The target is a DRBM domain-containing protein from Armillaria.

Target sequence: MPSNRGTVELNNYLQSKGMLASLSWIESISGPRYGPTWTCICKIDGQVRGIGTGAQKHVARDVAASQALNTLIERHQ

Starting nanobody, numbered sequentially along the chain: QVQLVESGGGSVQAGGSLRLSCAASGRTSNVRFWAWFRQAPGKERENVAVIIVPNGSTYYAESVKGRFTISRDNAKNTVYLQMNSLKPEDTAVYYCAAFVPLSDDDDGGVLHTYWGQGTQVTVSS

The two are predicted to dock like this:
């Protein structure tokens, strides 16, 4: 099951592989200030690996991170 | 300001194809990348595909890889989503998105997202 703390798990995975420095983020916001939508894009080695949305930035980051982690794990299997 | 208008949605039988279009207008020269998202009833909006402006690199959600293709026509200022081998699980409202710097300078790296109003895709089994 994907973790609700996807950013933590992605960081741990990348650190265990010596790849933490390859991680970077693009953040974007839309909608009204009292109810914004955040979009966060997880890039690894300059490549988009996950994209998440959420009402709070950390939610959007966690979604993106979980997607990226799943992609990395599946590629190594 | 960027305005996005999606079209090409409709109803189709499973296994069929649809081509969505996203006509962009306004200050589109600063768009860093374009994307398609979708939202099924009772589910969160999810990314489907991305195209990055400078080099045309693409990204696809695993659920659509090999079936969907995002492309861009610079002359028409239009982004497309070719959807093949459609499944009932693809039923959703599809949204075009453009990601643009918050200001004309490059001081933050935070972008603003412009969304279209969406186009319905319904896939019958």

Every structure here is computed, and every verdict on binding is drawn from those models rather than from measurement.

## Trial 1: Position 33

We begin in the nanobody's CDR1, changing phenylalanine 33 to tyrosine. The starting design has no reliably modelled placement on the target, so we cannot say what Phe33 touches.

The substitution is predicted to strengthen binding, and this variant becomes the parent, the best design so far and the one we build on. Tyr33 rests against the target's Ile26 and Ile41. Tyrosine keeps an aromatic ring suited to those nonpolar side chains and adds a hydroxyl, though these contacts do not explain why the hydroxyl helps.

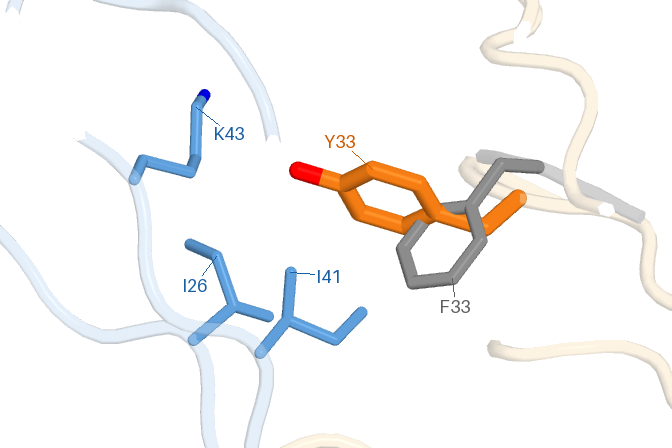
Phenylalanine 33 to tyrosine near the target's Ile26, Ile41 and Lys43, with the old side chain in gray, the new one in orange and target residues in blue. Each close-up shows one of several predicted models, with close polar atoms joined by dashes; the discussion ignores those that don't recur across predictions.

## Trial 2: Positions 112 and 113

Now to CDR3, where we change histidine 112 to alanine and threonine 113 to lysine. In the parent, His112 hydrogen-bonds to the backbone of the target's Ile29. Thr113 bonds to the target's Ser28 and also pairs backbone to backbone with Ile29.

The result is a large predicted loss, and we keep the parent. The variant no longer settles into a dependable position on the target. Disrupting the hydrogen bonds along this target strand is a plausible cause, but we cannot divide the blame between the substitutions.

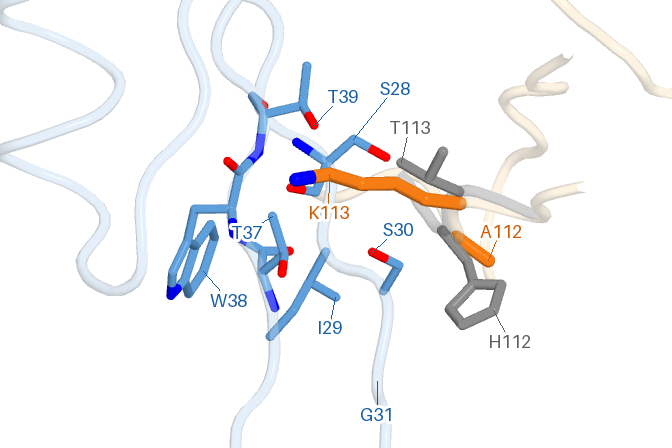
Histidine 112 to alanine and threonine 113 to lysine, laid onto the parent's pose beside target residues Ser28 to Gly31 and Thr37 to Thr39.

## Trial 3: Positions 110 and 111

Just before those residues, we change valine 110 to serine and leucine 111 to isoleucine. Val110 lies against the target's Ser28, Ile29 and Trp38. Leu111 contacts the target's Ile26 and Ser28, while its backbone hydrogen-bonds with Glu27, Ser28 and Ile29.

This pair is predicted to weaken binding sharply, so it is dropped. The model cannot place the variant with any certainty. Serine gives up nonpolar surface, and isoleucine branches closer to the backbone than leucine does, which could crowd the pairing. Either might be responsible.

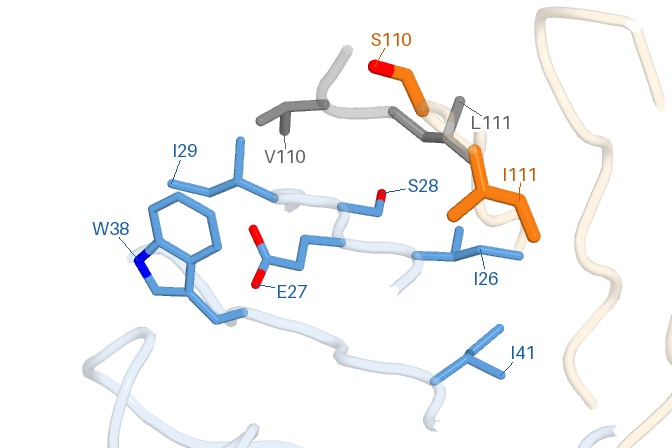
Valine 110 to serine and leucine 111 to isoleucine, with the target's Ile26 to Ile29, Trp38 and Ile41.

## Trial 4: Positions 99 and 111

Still in CDR3, we change phenylalanine 99 to aspartate and leucine 111 to arginine. Phe99 sits against the target's Ser28 and Thr39, and Leu111 both touches Ile26 and Ser28 and pairs with that strand's backbone.

We get a predicted loss, and the parent stays. Asp99 only grazes the target's Ile26 and Ser28, and Arg111 retains just the backbone pairing with Ile29. The binder's Tyr33, Asn55 and Ser57 pick up hydrogen bonds, but its Arg45, Val110 and Thr113 each give up some contact. Charged groups probably make poor replacements for nonpolar packing here, although neither substitution is tested alone.

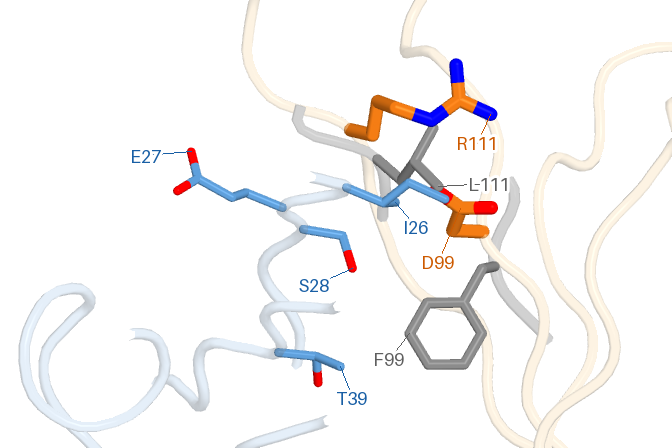
Phenylalanine 99 to aspartate and leucine 111 to arginine, near the target's Ile26, Glu27, Ser28 and Thr39.

## Trial 5: Position 112

Here we change only histidine 112 to lysine, replacing the residue that hydrogen-bonds to the backbone of the target's Ile29.

Predicted binding is essentially unchanged, and we stay with the parent. Lys112 merely brushes the target's Ser28 and Ile29. The histidine's bond therefore looks dispensable, which turns our suspicion in trial 2 toward the substitution at 113.

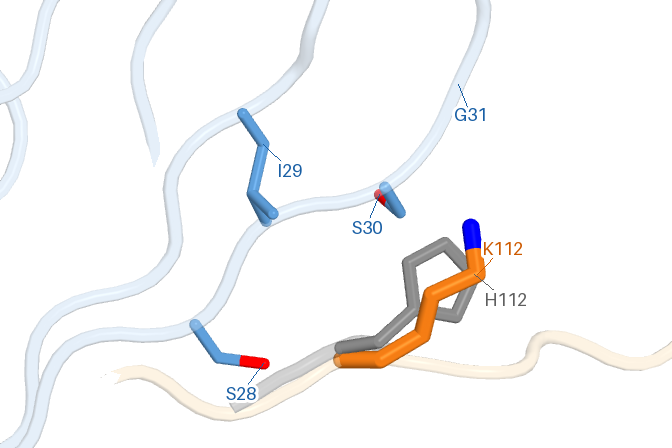
Histidine 112 to lysine, alongside the target's Ser28, Ile29, Ser30 and Gly31.

## Trial 6: Positions 110 and 112

Next we combine valine 110 to leucine with histidine 112 to arginine. Val110 touches the target's Ser28, Ile29 and Trp38, and His112 bonds to the Ile29 backbone.

Together they bring a predicted gain, and both pass into the new parent. Leu110 keeps the valine's contacts and extends to the target's Glu27. Arg112 hydrogen-bonds to Ser28 through its own backbone, which needs no particular side chain. Leucine's longer reach is an appealing explanation, but this trial cannot separate the two contributions.

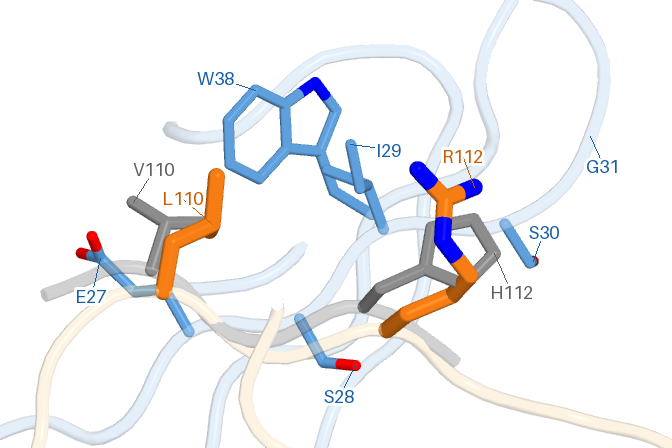
Valine 110 to leucine and histidine 112 to arginine, with target residues Glu27 to Gly31 and Trp38.

## Trial 7: Position 50

We move to CDR2 and change valine 50 to tryptophan. Val50 makes a nonpolar contact with the target's Ile51.

Predicted binding falls steeply, and the substitution is discarded. No trustworthy arrangement of the complex emerges. The likely trouble is size, since a spot that suits a compact valine may have no room for tryptophan's fused rings.

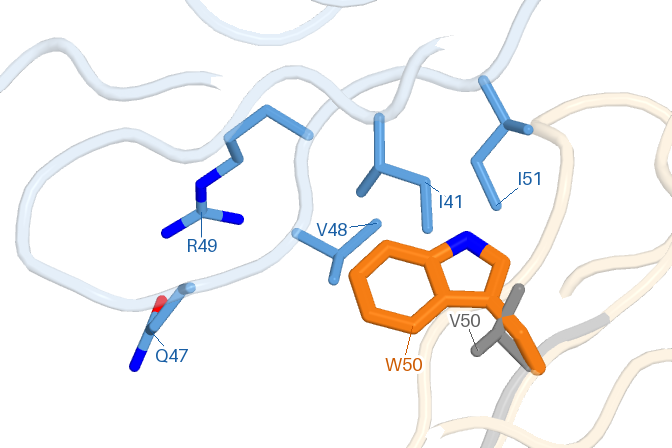
Valine 50 to tryptophan, laid onto the parent's pose near the target's Ile41, Gln47, Val48, Arg49 and Ile51.

## Trial 8: Positions 102 and 113

Back in CDR3, we change leucine 102 to threonine and threonine 113 to glutamine. Leu102 has no consistent contact with the target, while Thr113 hydrogen-bonds with the target's Ser28 and Ile29.

The predicted loss is large, and neither substitution is kept. Thr102 likewise makes no lasting contact. Gln113 looks busy, touching the target's Ser28 and Ser30 and hydrogen-bonding with both, as well as with Thr37 and Thr39. Yet the backbone pairing with Ile29 disappears at both 111 and 113, and the binder's Phe99 and Leu111 lose their packing against Ser28. The new bonds seem to come at the expense of the strand pairing, though an indirect effect of Thr102 remains possible.

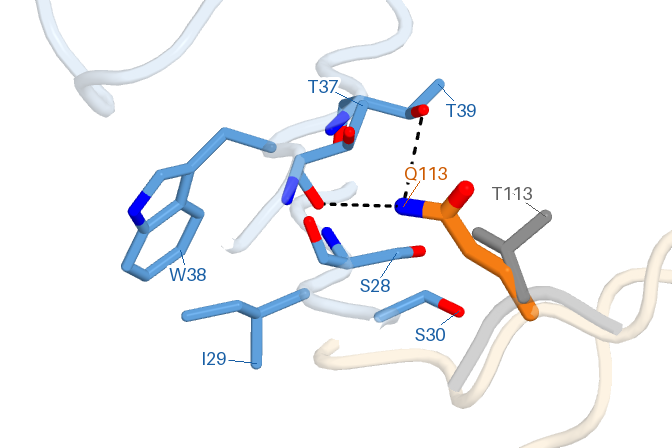
Threonine 113 to glutamine, among the target's Ser28 to Ser30 and Thr37 to Thr39.

## Trial 9: Position 113

Now we change threonine 113 to tyrosine on its own. The threonine bonds to the target's Ser28 through both side chain and backbone, and pairs with the backbone of Ile29.

This is predicted to weaken binding greatly, so the parent stands. The variant's position on the target becomes uncertain. Tyrosine has a hydroxyl too, but at the far end of a bulky ring, and the site apparently needs it close to the backbone.

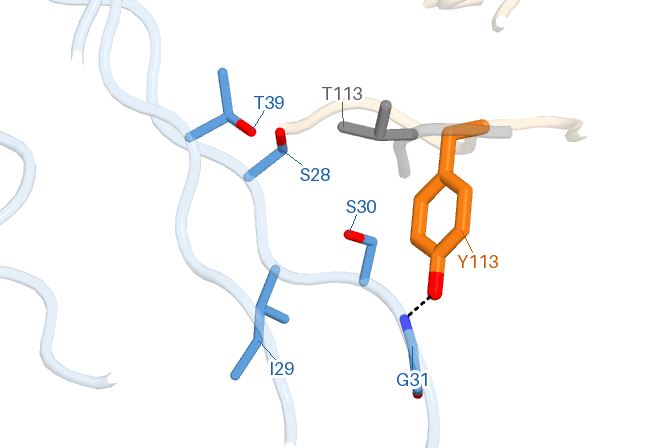
Threonine 113 to tyrosine, with the target's Ser28 to Gly31 and Thr39.

## Trial 10: Position 110

We change leucine 110 to phenylalanine. Leu110 spans the target's Glu27, Ser28, Ile29 and Trp38.

The outcome is a predicted loss, and leucine stays. Of those partners, Phe110 keeps only Glu27, and a new backbone pairing between the binder's Gly109 and Glu27 does not compensate. A flat, rigid ring seems to follow this surface less well than a branched aliphatic side chain.

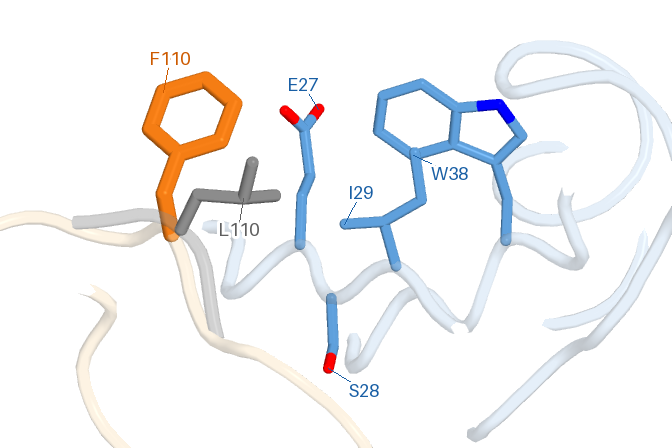
Leucine 110 to phenylalanine, beside the target's Glu27, Ser28, Ile29 and Trp38.

## Trial 11: Positions 59 and 111

This trial pairs tyrosine 59 to methionine in CDR2 with leucine 111 to valine in CDR3. Tyr59 lies against the target's Val48, Arg49 and Ile51 and hydrogen-bonds to the Arg49 backbone. Leu111 touches Ile26 and Ser28 and pairs with their strand.

A large predicted loss follows, and we set both aside. The binder shifts on the target. Met59 contacts the target's Val48, Arg49, Gly50 and Gln67 without the hydrogen bond, and Val111 keeps only Ile26. The binder's Tyr33, Phe99 and Gly109 find new contacts, but Phe99 leaves Ser28, and Leu110 leaves Glu27 and Ser28. The disrupted CDR3 pairing probably matters, although either substitution could have caused the shift.

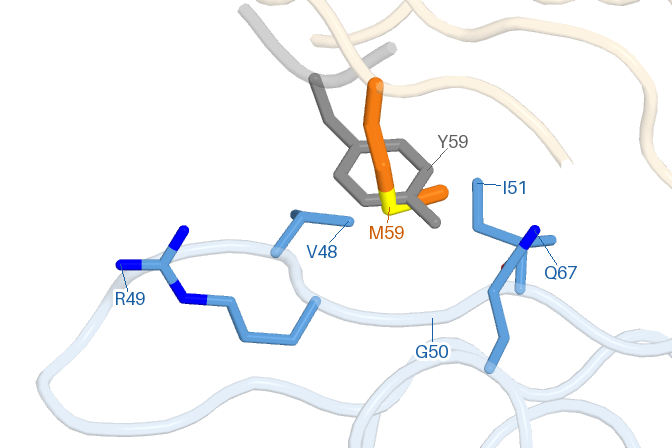
Tyrosine 59 to methionine, near the target's Val48 to Ile51 and Gln67.

## Trial 12: Position 113

We change threonine 113 to methionine, again replacing the residue that hydrogen-bonds with the target's Ser28 and Ile29.

The model predicts much weaker binding, and threonine is retained. No convincing placement is found for the variant. Methionine is flexible, but it is longer and has no hydroxyl. Taken with lysine, glutamine and tyrosine, it suggests that this position needs a short polar side chain.

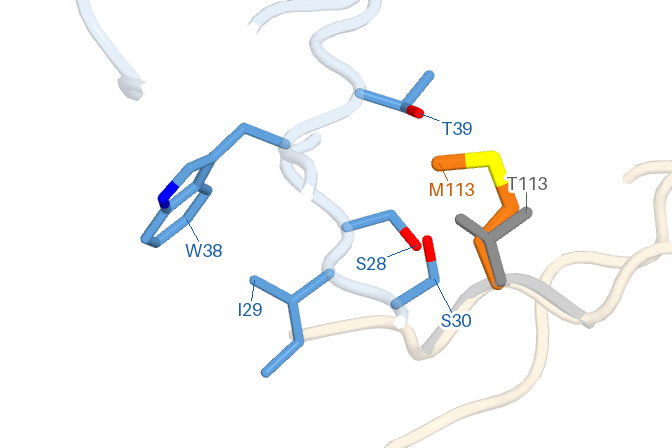
Threonine 113 to methionine, laid onto the parent's pose by the target's Ser28 to Ser30, Trp38 and Thr39.

## Trial 13: Position 59

Returning to CDR2, we change tyrosine 59 to asparagine. Tyr59 covers the target's Val48, Arg49 and Ile51 and bonds to the Arg49 backbone.

This one is predicted to strengthen binding, and it gives us a new parent. Asn59 keeps contact with just Val48 and Arg49. Elsewhere, the binder's Phe99 gains the target's Ile41, while Tyr33 loses Ile26. The contacts offer no clear explanation, though the binder may settle a little differently while keeping a polar group near the target's backbone.

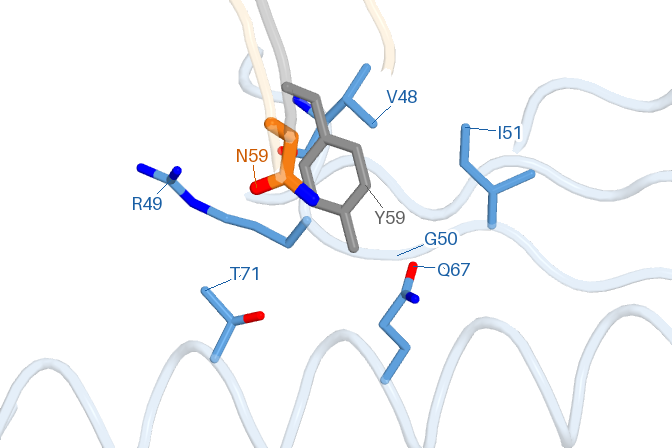
Tyrosine 59 to asparagine, with the target's Val48 to Ile51, Gln67 and Thr71.

## Trial 14: Position 59

At the same site, we change asparagine 59 to leucine. Asn59 rests against the target's Val48 and Arg49.

Here the predicted loss is severe, so asparagine remains. The model can no longer seat the binder reliably. Leucine resembles asparagine in shape but cannot hydrogen-bond through its side chain. Since tyrosine is tolerated and the methionine variant also fares poorly, a polar group seems more important here than size.

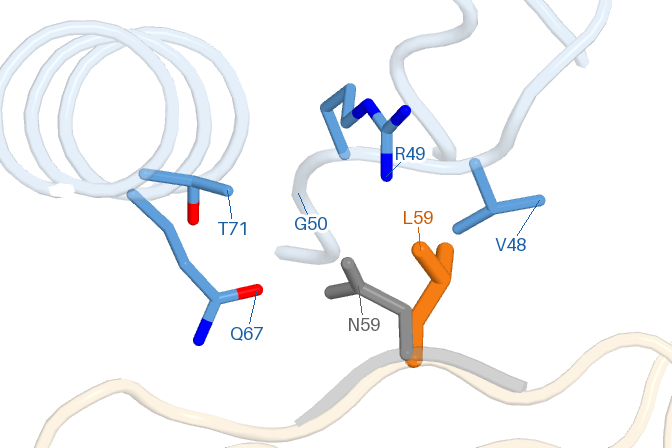
Asparagine 59 to leucine, laid onto the parent's pose near the target's Val48, Arg49, Gly50, Gln67 and Thr71.

## Trial 15: Position 52

Also in CDR2, we change isoleucine 52 to glutamate. Ile52 makes a nonpolar contact with the target's Val48.

We see a predicted gain, and Glu52 joins the parent. It forms a salt bridge with the target's Lys43. The binder's Tyr33 now hydrogen-bonds to that lysine and touches Val48, and Ser57 bonds to the target's Gln47. The charge pairing is the likely benefit, with Tyr33 making up for the packing that isoleucine supplied.

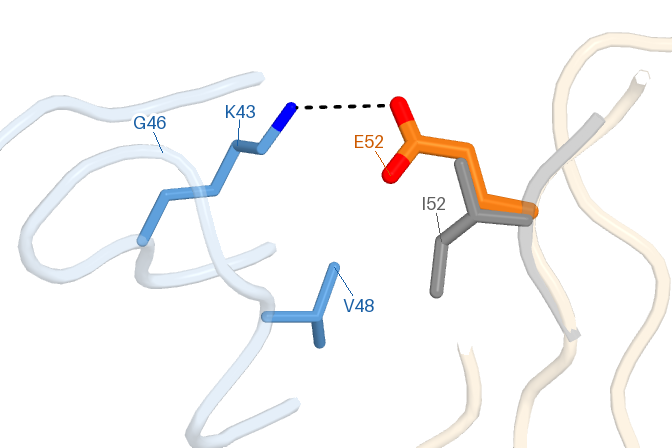
Isoleucine 52 to glutamate, near the target's Lys43, Gly46 and Val48.

## Trial 16: Positions 59 and 112

We change asparagine 59 to arginine and arginine 112 to valine. In the current parent, Asn59 touches the target's Val48 and Arg49 and also hydrogen-bonds to the Arg49 backbone. Arg112 bonds to the target's Ser28 through its backbone.

Predicted binding holds about level, and the parent is kept. Arg59 preserves the asparagine's interactions and adds the target's Gly50, while Val112 keeps the backbone bond. The binder's Tyr33 and Val50 lose Val48, and Ser57 loses its bond to Gln47. Offsetting effects are possible, but the result fits a need for hydrogen bonding at 59 and a tolerant position at 112.

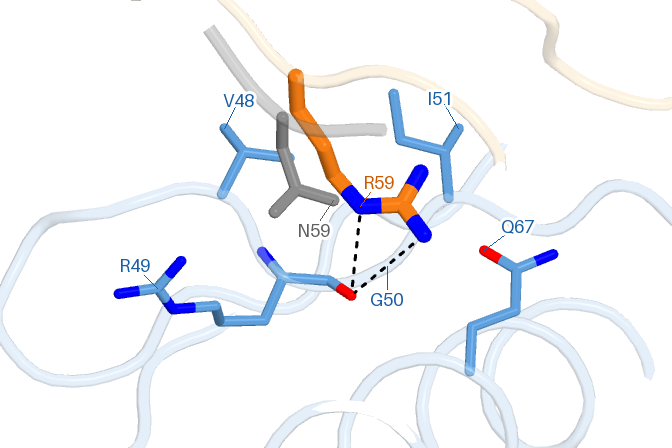
Asparagine 59 to arginine, alongside the target's Val48 to Ile51 and Gln67.

## The resulting design

The best design overall comes from trial 15. It carries Tyr33, Glu52, Asn59, Leu110 and Arg112, and it shows a large predicted gain over the start, with a confidently modelled interface.

Final sequence: QVQLVESGGGSVQAGGSLRLSCAASGRTSNVRYWAWFRQAPGKERENVAVIEVPNGSTNYAESVKGRFTISRDNAKNTVYLQMNSLKPEDTAVYYCAAFVPLSDDDDGGLLRTYWGQGTQVTVSS

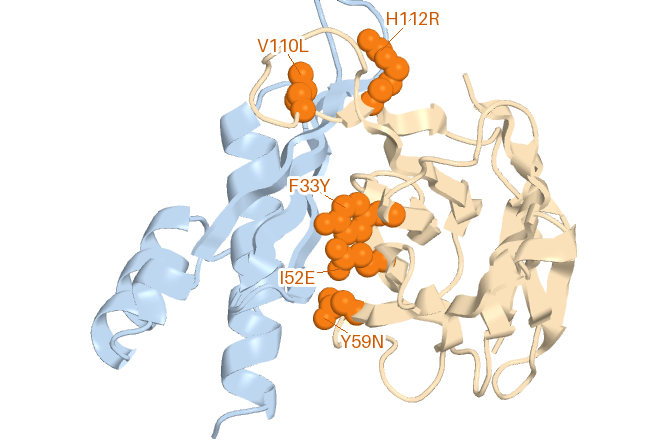
The final complex, with the target in pale blue, the binder in pale orange and side chains that differ from the start as orange spheres.

## What this target wants

The predictions favor a CDR3 that pairs with the target strand from Glu27 to Ile29 through the backbones of binder residues 111 to 113. They favor threonine at 113, a branched aliphatic residue such as leucine at 110, and considerable freedom at 112. Leu111 and Phe99 appear worth keeping, though they are only ever replaced alongside another substitution.

Around the target's Ile41 to Ile51, the models favor tyrosine at binder position 33 and glutamate at 52, both engaging Lys43. They also favor a compact nonpolar residue at 50 and a hydrogen-bonding side chain such as asparagine at 59.

The binder's framework contributes too, with Phe37 and Asn47 against the target's Ile51, Phe37 and Arg45 at Thr53, and Trp115 bonding to Ser30. Its Glu62 and Lys65 lie near like charges on the target, Glu74 and Arg75 respectively, but none of these framework positions is tested.

The predictions argue against longer side chains at 113, bulky rings at 50 or 110, purely nonpolar residues at 59, and new contacts that cost CDR3 its backbone pairing.